Side-chain swaps in a minibinder against a Rieske domain-containing protein

The target was a Rieske domain-containing protein from Candidatus Marsarchaeota.

Target sequence: MCTFVRVCSIDELEVDSPFHFERDGRHYIIVRKPYGVFALDGICTHEYAELWRGFVTDDVVTCPLHLSQFNIRTGEVVTPPAEQPLRVYSVEIRGGEVWADLG

Starting binder sequence: GKEKKARELFKKMAGDGGLSEEEKEELAELLAELRVSKDDPEKKQDMFERIRDEFKEGSKSREQQKQAFKILIRVIRKLIQ

The two are predicted to dock like this:
Amino acid sequence: MCTFVRVCSIDELEVDSPFHFERDGRHYIIVRKPYGVFALDGICTHEYAELWRGFVTDDVVTCPLHLSQFNIRTGEVVTPPAEQPLRVYSVEIRGGEVWADLG
Amino acid sequence: GKEKKARELFKKMAGDGGLSEEEKEELAELLAELRVSKDDPEKKQDMFERIRDEFKEGSKSREQQKQAFKILIRVIRKLIQ
């Protein structure tokens, strides 16, 4: 059973600015692109680093500690030292609001 | 100070996307010195976030921002090798 939660208004999302969302002690980033909105784990898989403080270019987010890069659409590692992907979560836009299935 | 110099160089990259090889080396030296004196994961993330924000303020297009960030990433990778 999917459990969608409301994250934010779409108007709170700037393109290529990773948005921080925290729920139940877990951290996520929400990334808005002209072509879609994506939700991913917010903590780098290499070492503790807060991805919402990183940078989004093209289809990747860059970690602000050791510069691991992850594909925003798939969560796959693009550039080491990370070796494990980020989990990606389903997103729906409902009446201008961003909802994500966080599990 | 050195942080201001680094921000000026990053703004130049965002504006025209071009630093000379000498300017790239100067930036790398400044960032290396800052990294050593602030060898703290939280401070590193804060510094990266501040530099990122300077790029966004200086960029007029995503293409300029992307080009400048490719240079930034390359410079920072030299610092952590």

Every structure and every effect on binding described here was computed, and none was measured.

The first mutant carried R77H and was predicted to grip the target more loosely than the starting design. Arg77, on the binder's fourth helix, had lain against target Leu67 and hydrogen-bonded to its backbone. With histidine there, the binder could not be placed reliably. The shorter ring probably could not reach that backbone, and the starting sequence remained the working design.

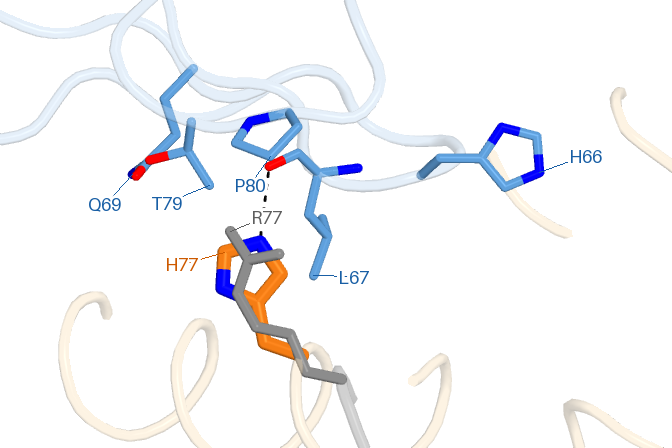
R77H beside target Leu67 and Gln69, with the old side chain gray, the new one orange and target residues blue. In every panel, a dashed line is a polar contact in that particular model; the text follows the consensus of the predictions, so the two can differ.

Incorporating F69Y and I73E, both on helix 4, boosted predicted affinity. Binder Tyr69 rested on target Phe55 and Thr57, as the phenylalanine had. Ile73 had only grazed the target, whereas Glu73 hydrogen-bonded to target Gln69, and binder Lys56 gained a salt bridge to target Glu14. The new polar contacts may explain the gain, though neither swap was tested alone. Both entered the working design.

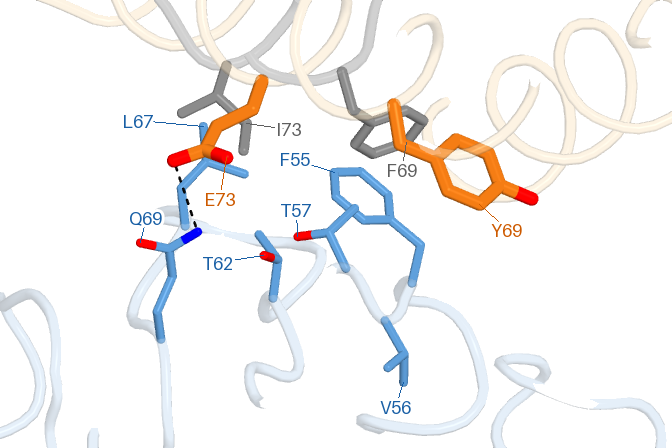
F69Y and I73E with target Phe55, Thr57, Thr62, Leu67 and Gln69.

With Q65R, also on helix 4, computed affinity worsened sharply. Binder Gln65 had only brushed target Asp16, and the mutant had no dependable binding mode. An arginine near an acidic loop might have seemed attractive, so the contacts did not explain the loss.

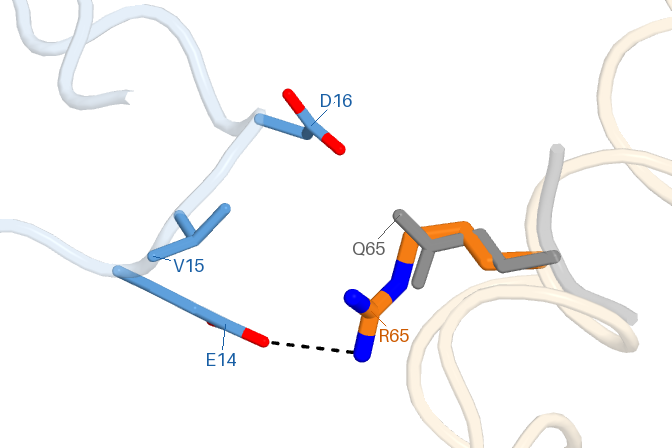
Q65R near target Glu14, Val15 and Asp16.

Once Y69F and K70Y were made, the binder was expected to hold the target far more loosely than the working design. Binder Tyr69 had covered target Phe55 and Thr57, and Lys70 had formed a salt bridge with target Asp58. No trustworthy complex emerged. Since phenylalanine had sat comfortably at position 69 in the starting design, suspicion fell on replacing the lysine's charge with a bulky neutral ring, though that swap was not isolated.

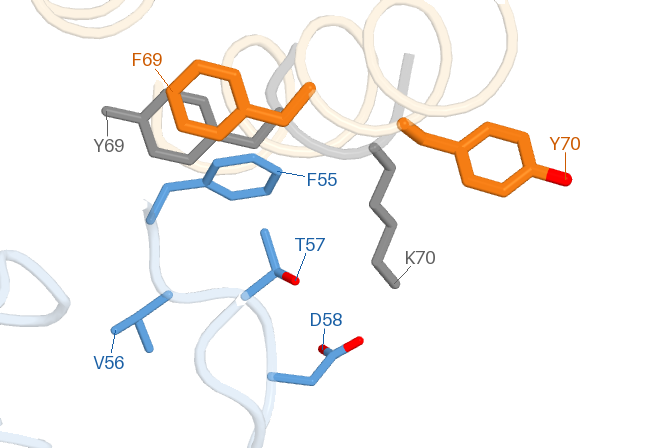
Y69F and K70Y alongside target Phe55, Thr57 and Asp58.

Introducing K38E, in the loop between binder helices 2 and 3, raised predicted affinity. Neither lysine nor glutamate kept up any contact with the target, but nearby binder Arg35 gained a hydrogen bond to the backbone of target Leu65. The charge reversal presumably acted indirectly, perhaps by settling the loop or orienting Arg35. It was carried forward.

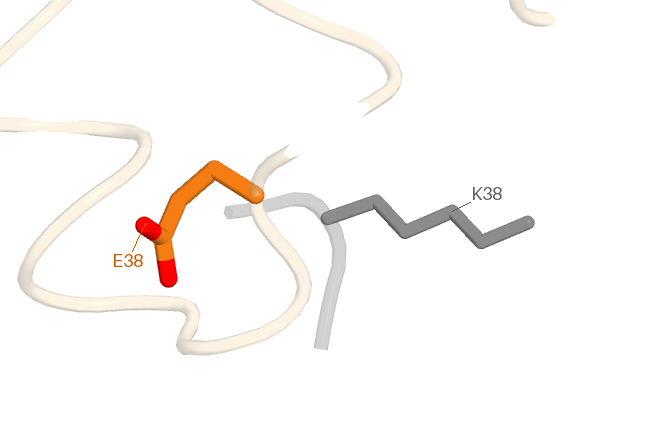
K38E on the binder, with no target residue close enough to be drawn.

The next mutant paired R35Y with Q65R, and modelled affinity fell steeply. Binder Arg35, on helix 2, had hydrogen-bonded to the backbone of target Pro64 and Leu65, while binder Gln65 had no lasting partner. The new complex was too uncertain to interpret. Q65R had already done similar harm alone, so this said little about the tyrosine.

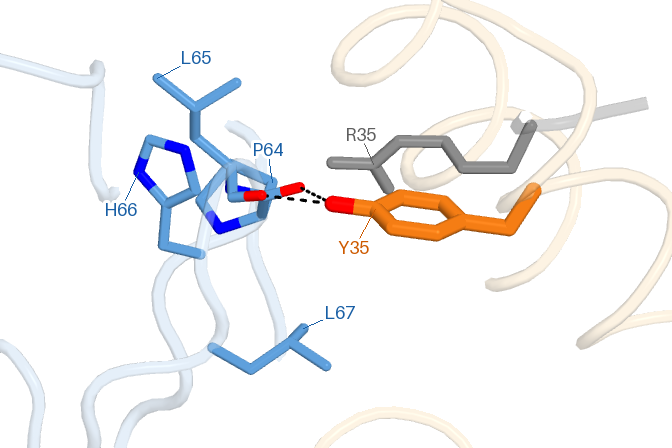
R35Y next to target Pro64, Leu65, His66 and Leu67.

With R52W and R77L in place, the predicted grip was much looser. Binder Arg52, on helix 3, had hydrogen-bonded to the backbone of target Trp52, Arg53 and Gly54, and binder Arg77 to target Gln69 and the Leu67 backbone. The mutant found no convincing position. Leucine has no side-chain hydrogen-bond donor and tryptophan cannot mimic a guanidinium group, so either swap could have removed an anchor.

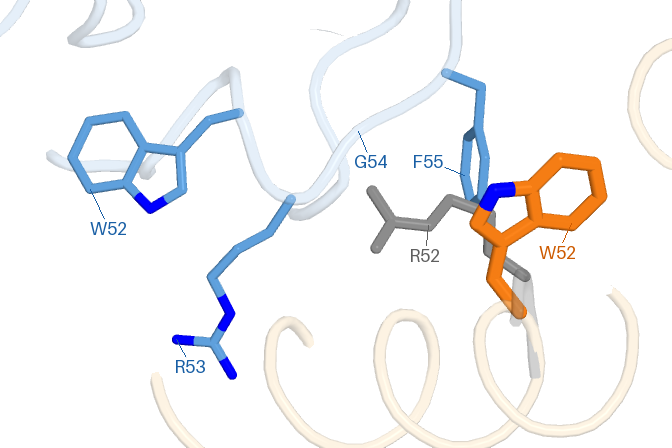
R52W with target Trp52, Arg53, Gly54 and Phe55.

Incorporating R52I alone greatly reduced predicted affinity. Isoleucine lay against target Gly54 and Phe55 but could make none of the arginine's hydrogen bonds to the target backbone. The binder shifted: its Pro41 and Lys44 left target Leu65, and its Glu73 came close to the like charge of target Asp58. New hydrophobic contacts from helix 4 did not compensate, suggesting that Arg52 held the whole interface in register.

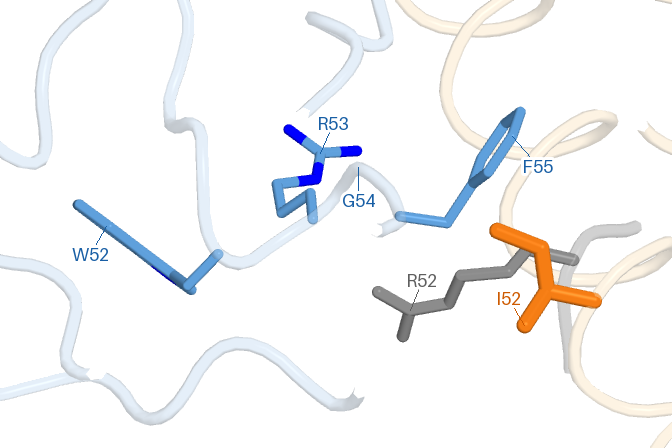
R52I against the target stretch from Trp52 to Phe55.

For Q64K with Y69N, computed affinity was far worse. Binder Gln64 had made no consistent contact, whereas the Tyr69 ring had leaned on target Phe55 and Thr57. The mutant's placement was unreliable. Trading an aromatic face on that target strand for a small polar amide seemed the likelier cause, although the added lysine could not be cleared.

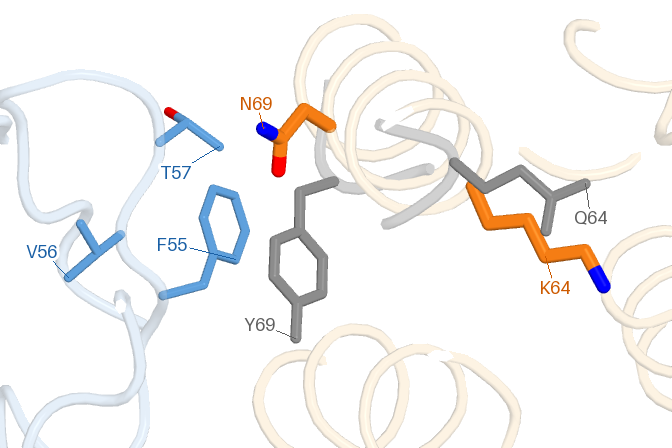
Y69N and Q64K, laid onto the working design's pose, with target Phe55, Val56 and Thr57.

Once R35Y and V75K were made, the binder was predicted to grip far more tightly. Tyr35 preserved the hydrogen bonds to the backbone of target Pro64 and Leu65 and also settled against target Leu67. Binder position 75, on helix 4, had no stable contact before or after. Binder Arg52 lost its bond to the target Arg53 backbone, and binder Ile80 left target His66. Tyrosine plausibly suited this patch by offering a hydroxyl to the backbone and a ring to the leucine, but Lys75 may have contributed too. Both swaps joined the working design.

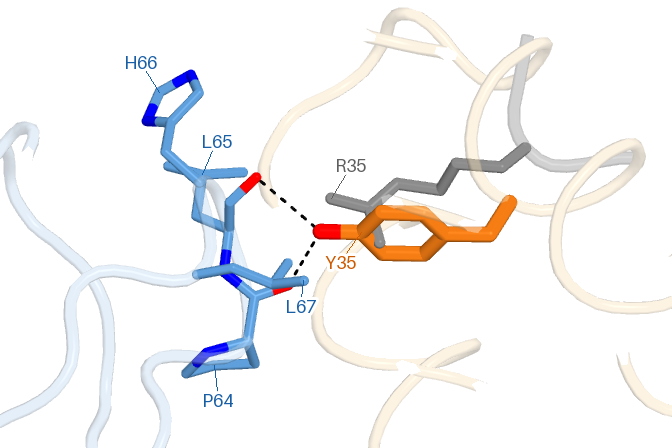
R35Y beside the target segment from Pro64 to Leu67.

Combining Q45N and R77K cut expected affinity severely. Binder Gln45, on helix 3, had nestled among target Ala49, Arg53, Pro64 and Leu65 and hydrogen-bonded to the Glu50 backbone. Asparagine, a methylene shorter, hardly reached that pocket. Binder Lys77 bonded to target Gln69 but gave up the arginine's hold on Leu67. Both swaps conserved chemical character, so length and shape apparently mattered at one or both sites.

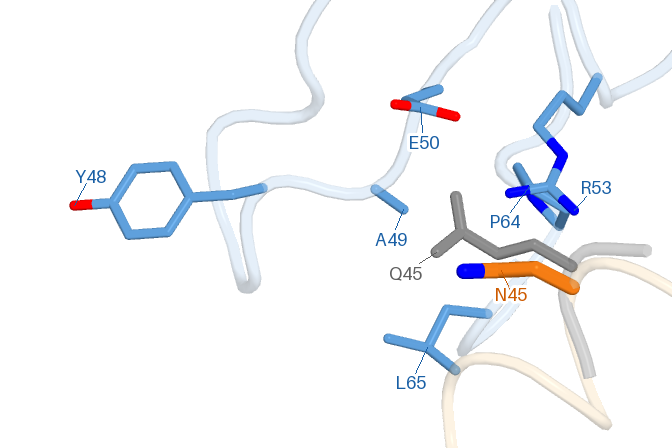
Q45N among target Ala49, Glu50, Arg53, Pro64 and Leu65.

Next came E42L with F48W, both on helix 3, and predicted affinity worsened greatly. Leu42 escaped the glutamate's likely repulsion from target Glu50 but forfeited its salt bridge to target Arg53. Binder Trp48 kept the phenylalanine's contacts with target Gly54, Phe55 and Pro64 and added Leu67, while binder Gln45 lost touch with target Arg53 and Leu65. The missing salt bridge, crowding by the larger ring, or both could have been responsible.

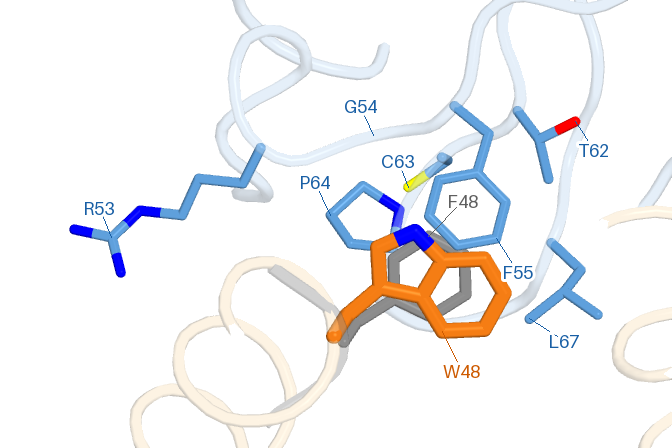
F48W with target Gly54, Phe55, Pro64 and Leu67.

After Q45K and F48E, the modelled hold on the target was much weaker. Binder Gln45 and Phe48 had both sat against target Pro64, with the ring also covering Gly54 and Phe55, and no credible arrangement was found for the mutant. Burying charges in this snug, partly hydrophobic region was probably costly, though the two effects could not be separated.

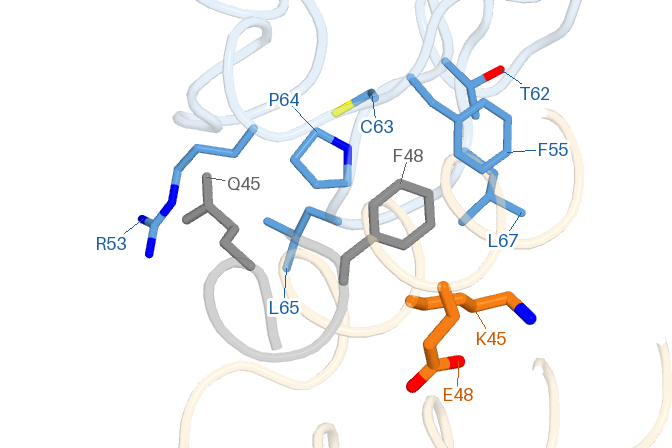
Q45K and F48E, laid onto the working design's pose, with target Arg53, Phe55, Pro64 and Leu65.

Incorporating E49G and E73Q reduced predicted affinity. Glycine removed binder Glu49's salt bridge to target Arg53, and binder Asp46 lost its bridge to the same residue. Binder Gln73 actually gained contacts, hydrogen-bonding to target Thr62 as well as Gln69 and touching Phe55 and Leu67. Any benefit there was presumably outweighed by the lost charge pairing, or by glycine's tendency to loosen helix 3.

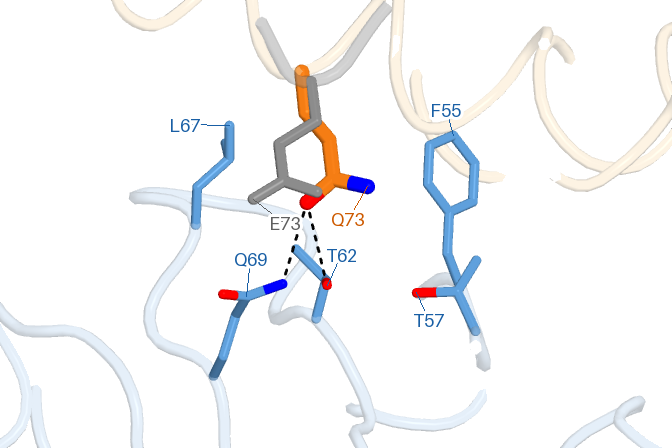
E73Q near target Phe55, Thr62, Leu67 and Gln69.

With E49D and R62M, computed affinity dropped a long way. Binder Asp49 kept the salt bridge to target Arg53 but no longer lay along its side chain. On helix 4, Met62 still touched target Val15 but lacked the arginine's hydrogen bond to its backbone. Contacts made by binder Gln45, Phe48 and Arg52 also changed, hinting that helix 3 sat differently, though neither swap could be singled out.

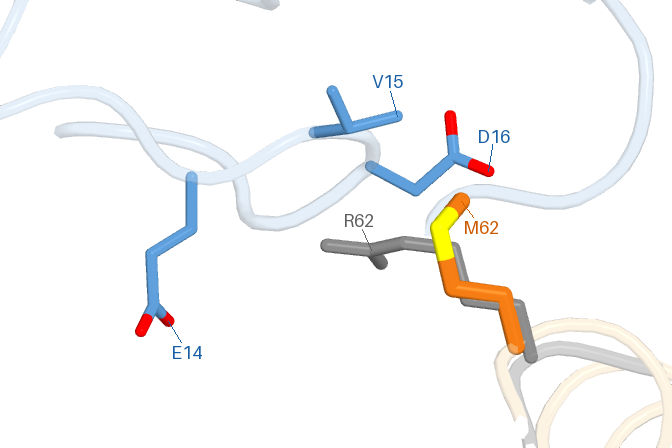
R62M beside target Glu14, Val15 and Asp16.

Once R52Q was made, the binder was expected to grip more loosely than the working design. Arg52 had hydrogen-bonded to the backbone of target Trp52 and Gly54 and rested on Arg53 and Phe55. Glutamine bonded to the target backbone at Arg53 and Gly54 and kept Phe55, but lost the Trp52 bond and the packing against Arg53. Its remaining hydrogen bonds may be why the penalty was milder than isoleucine's had been.

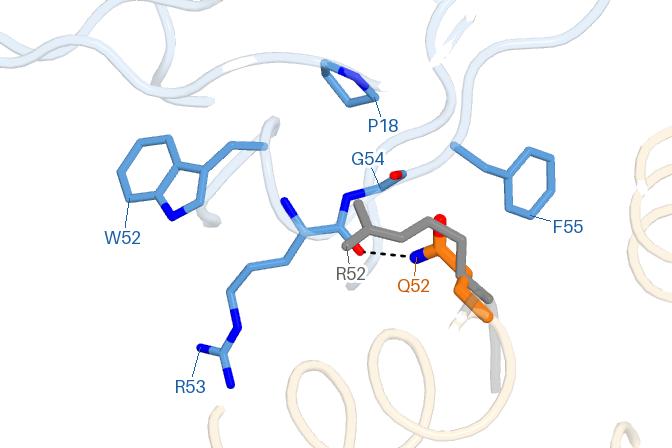
R52Q with target Pro18, Trp52, Arg53, Gly54 and Phe55.

Introducing E42D and F48I lowered predicted affinity. Binder Asp42 retained the salt bridge to target Arg53 and was no longer close to target Glu50, which looked harmless. Binder Ile48 reached target Phe55 and Pro64 but not Gly54, and binder Arg62 stopped resting on target Val15. A branched side chain probably covered this surface less well than a flat ring, although the aspartate may have shared the blame.

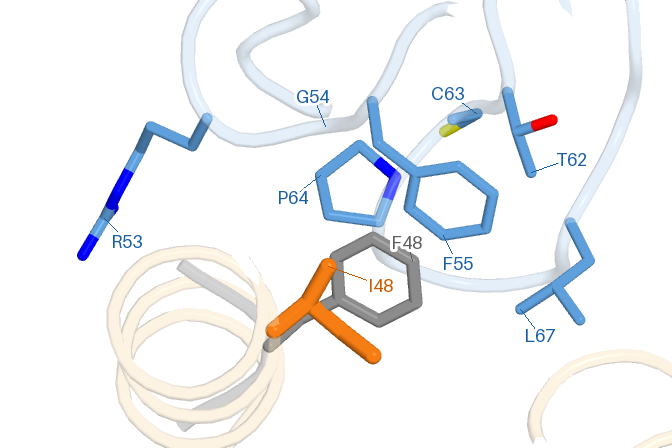
F48I against target Gly54, Phe55 and Pro64.

The best design of the series carried R35Y, K38E, F69Y, I73E and V75K. Its interface was modelled with confidence, and it was predicted to bind far better than the starting design.

Final binder sequence: GKEKKARELFKKMAGDGGLSEEEKEELAELLAELYVSEDDPEKKQDMFERIRDEFKEGSKSREQQKQAYKILERKIRKLIQ

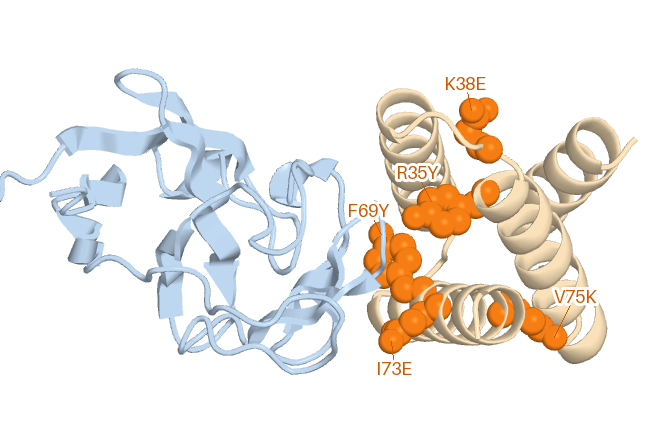
The whole final complex, with the target pale blue, the binder pale orange and the side chains that differ from the start as orange spheres.

Overall, the predictions favored a binder whose third helix fitted closely around target Arg53, Gly54, Phe55 and Pro64. On the binder, that meant arginine at 52 to hydrogen-bond with exposed target backbone, glutamine at 45 to reach the backbone of target Glu50, and phenylalanine at 48 to cover the hydrophobic surface. Binder Glu42, Asp46 and Glu49 supplied negative charge around target Arg53. Among these, the case for Arg52 was firmest, since it rested on single swaps.

Around that core, the favored binder had Tyr35 and Arg77 pairing hydrogen bonds to the target backbone with packing on target Leu67, an aromatic ring at 69 over target Phe55 and Thr57, and a hydrogen-bonding side chain at 73 facing target Gln69. Its Lys66 and Lys70 met target Asp58, while its Lys56 and Arg62 held the target loop at Glu14 and Val15. Binder Glu38 and Lys75 belonged to the best sequence without steadily touching the target. The predictions argued against arginine at binder position 65 and against shortening the side chains that reached target backbone. Less directly, through paired swaps, they also argued against giving up salt bridges, putting charges at 45 and 48, or changing the size of the side chain at 48.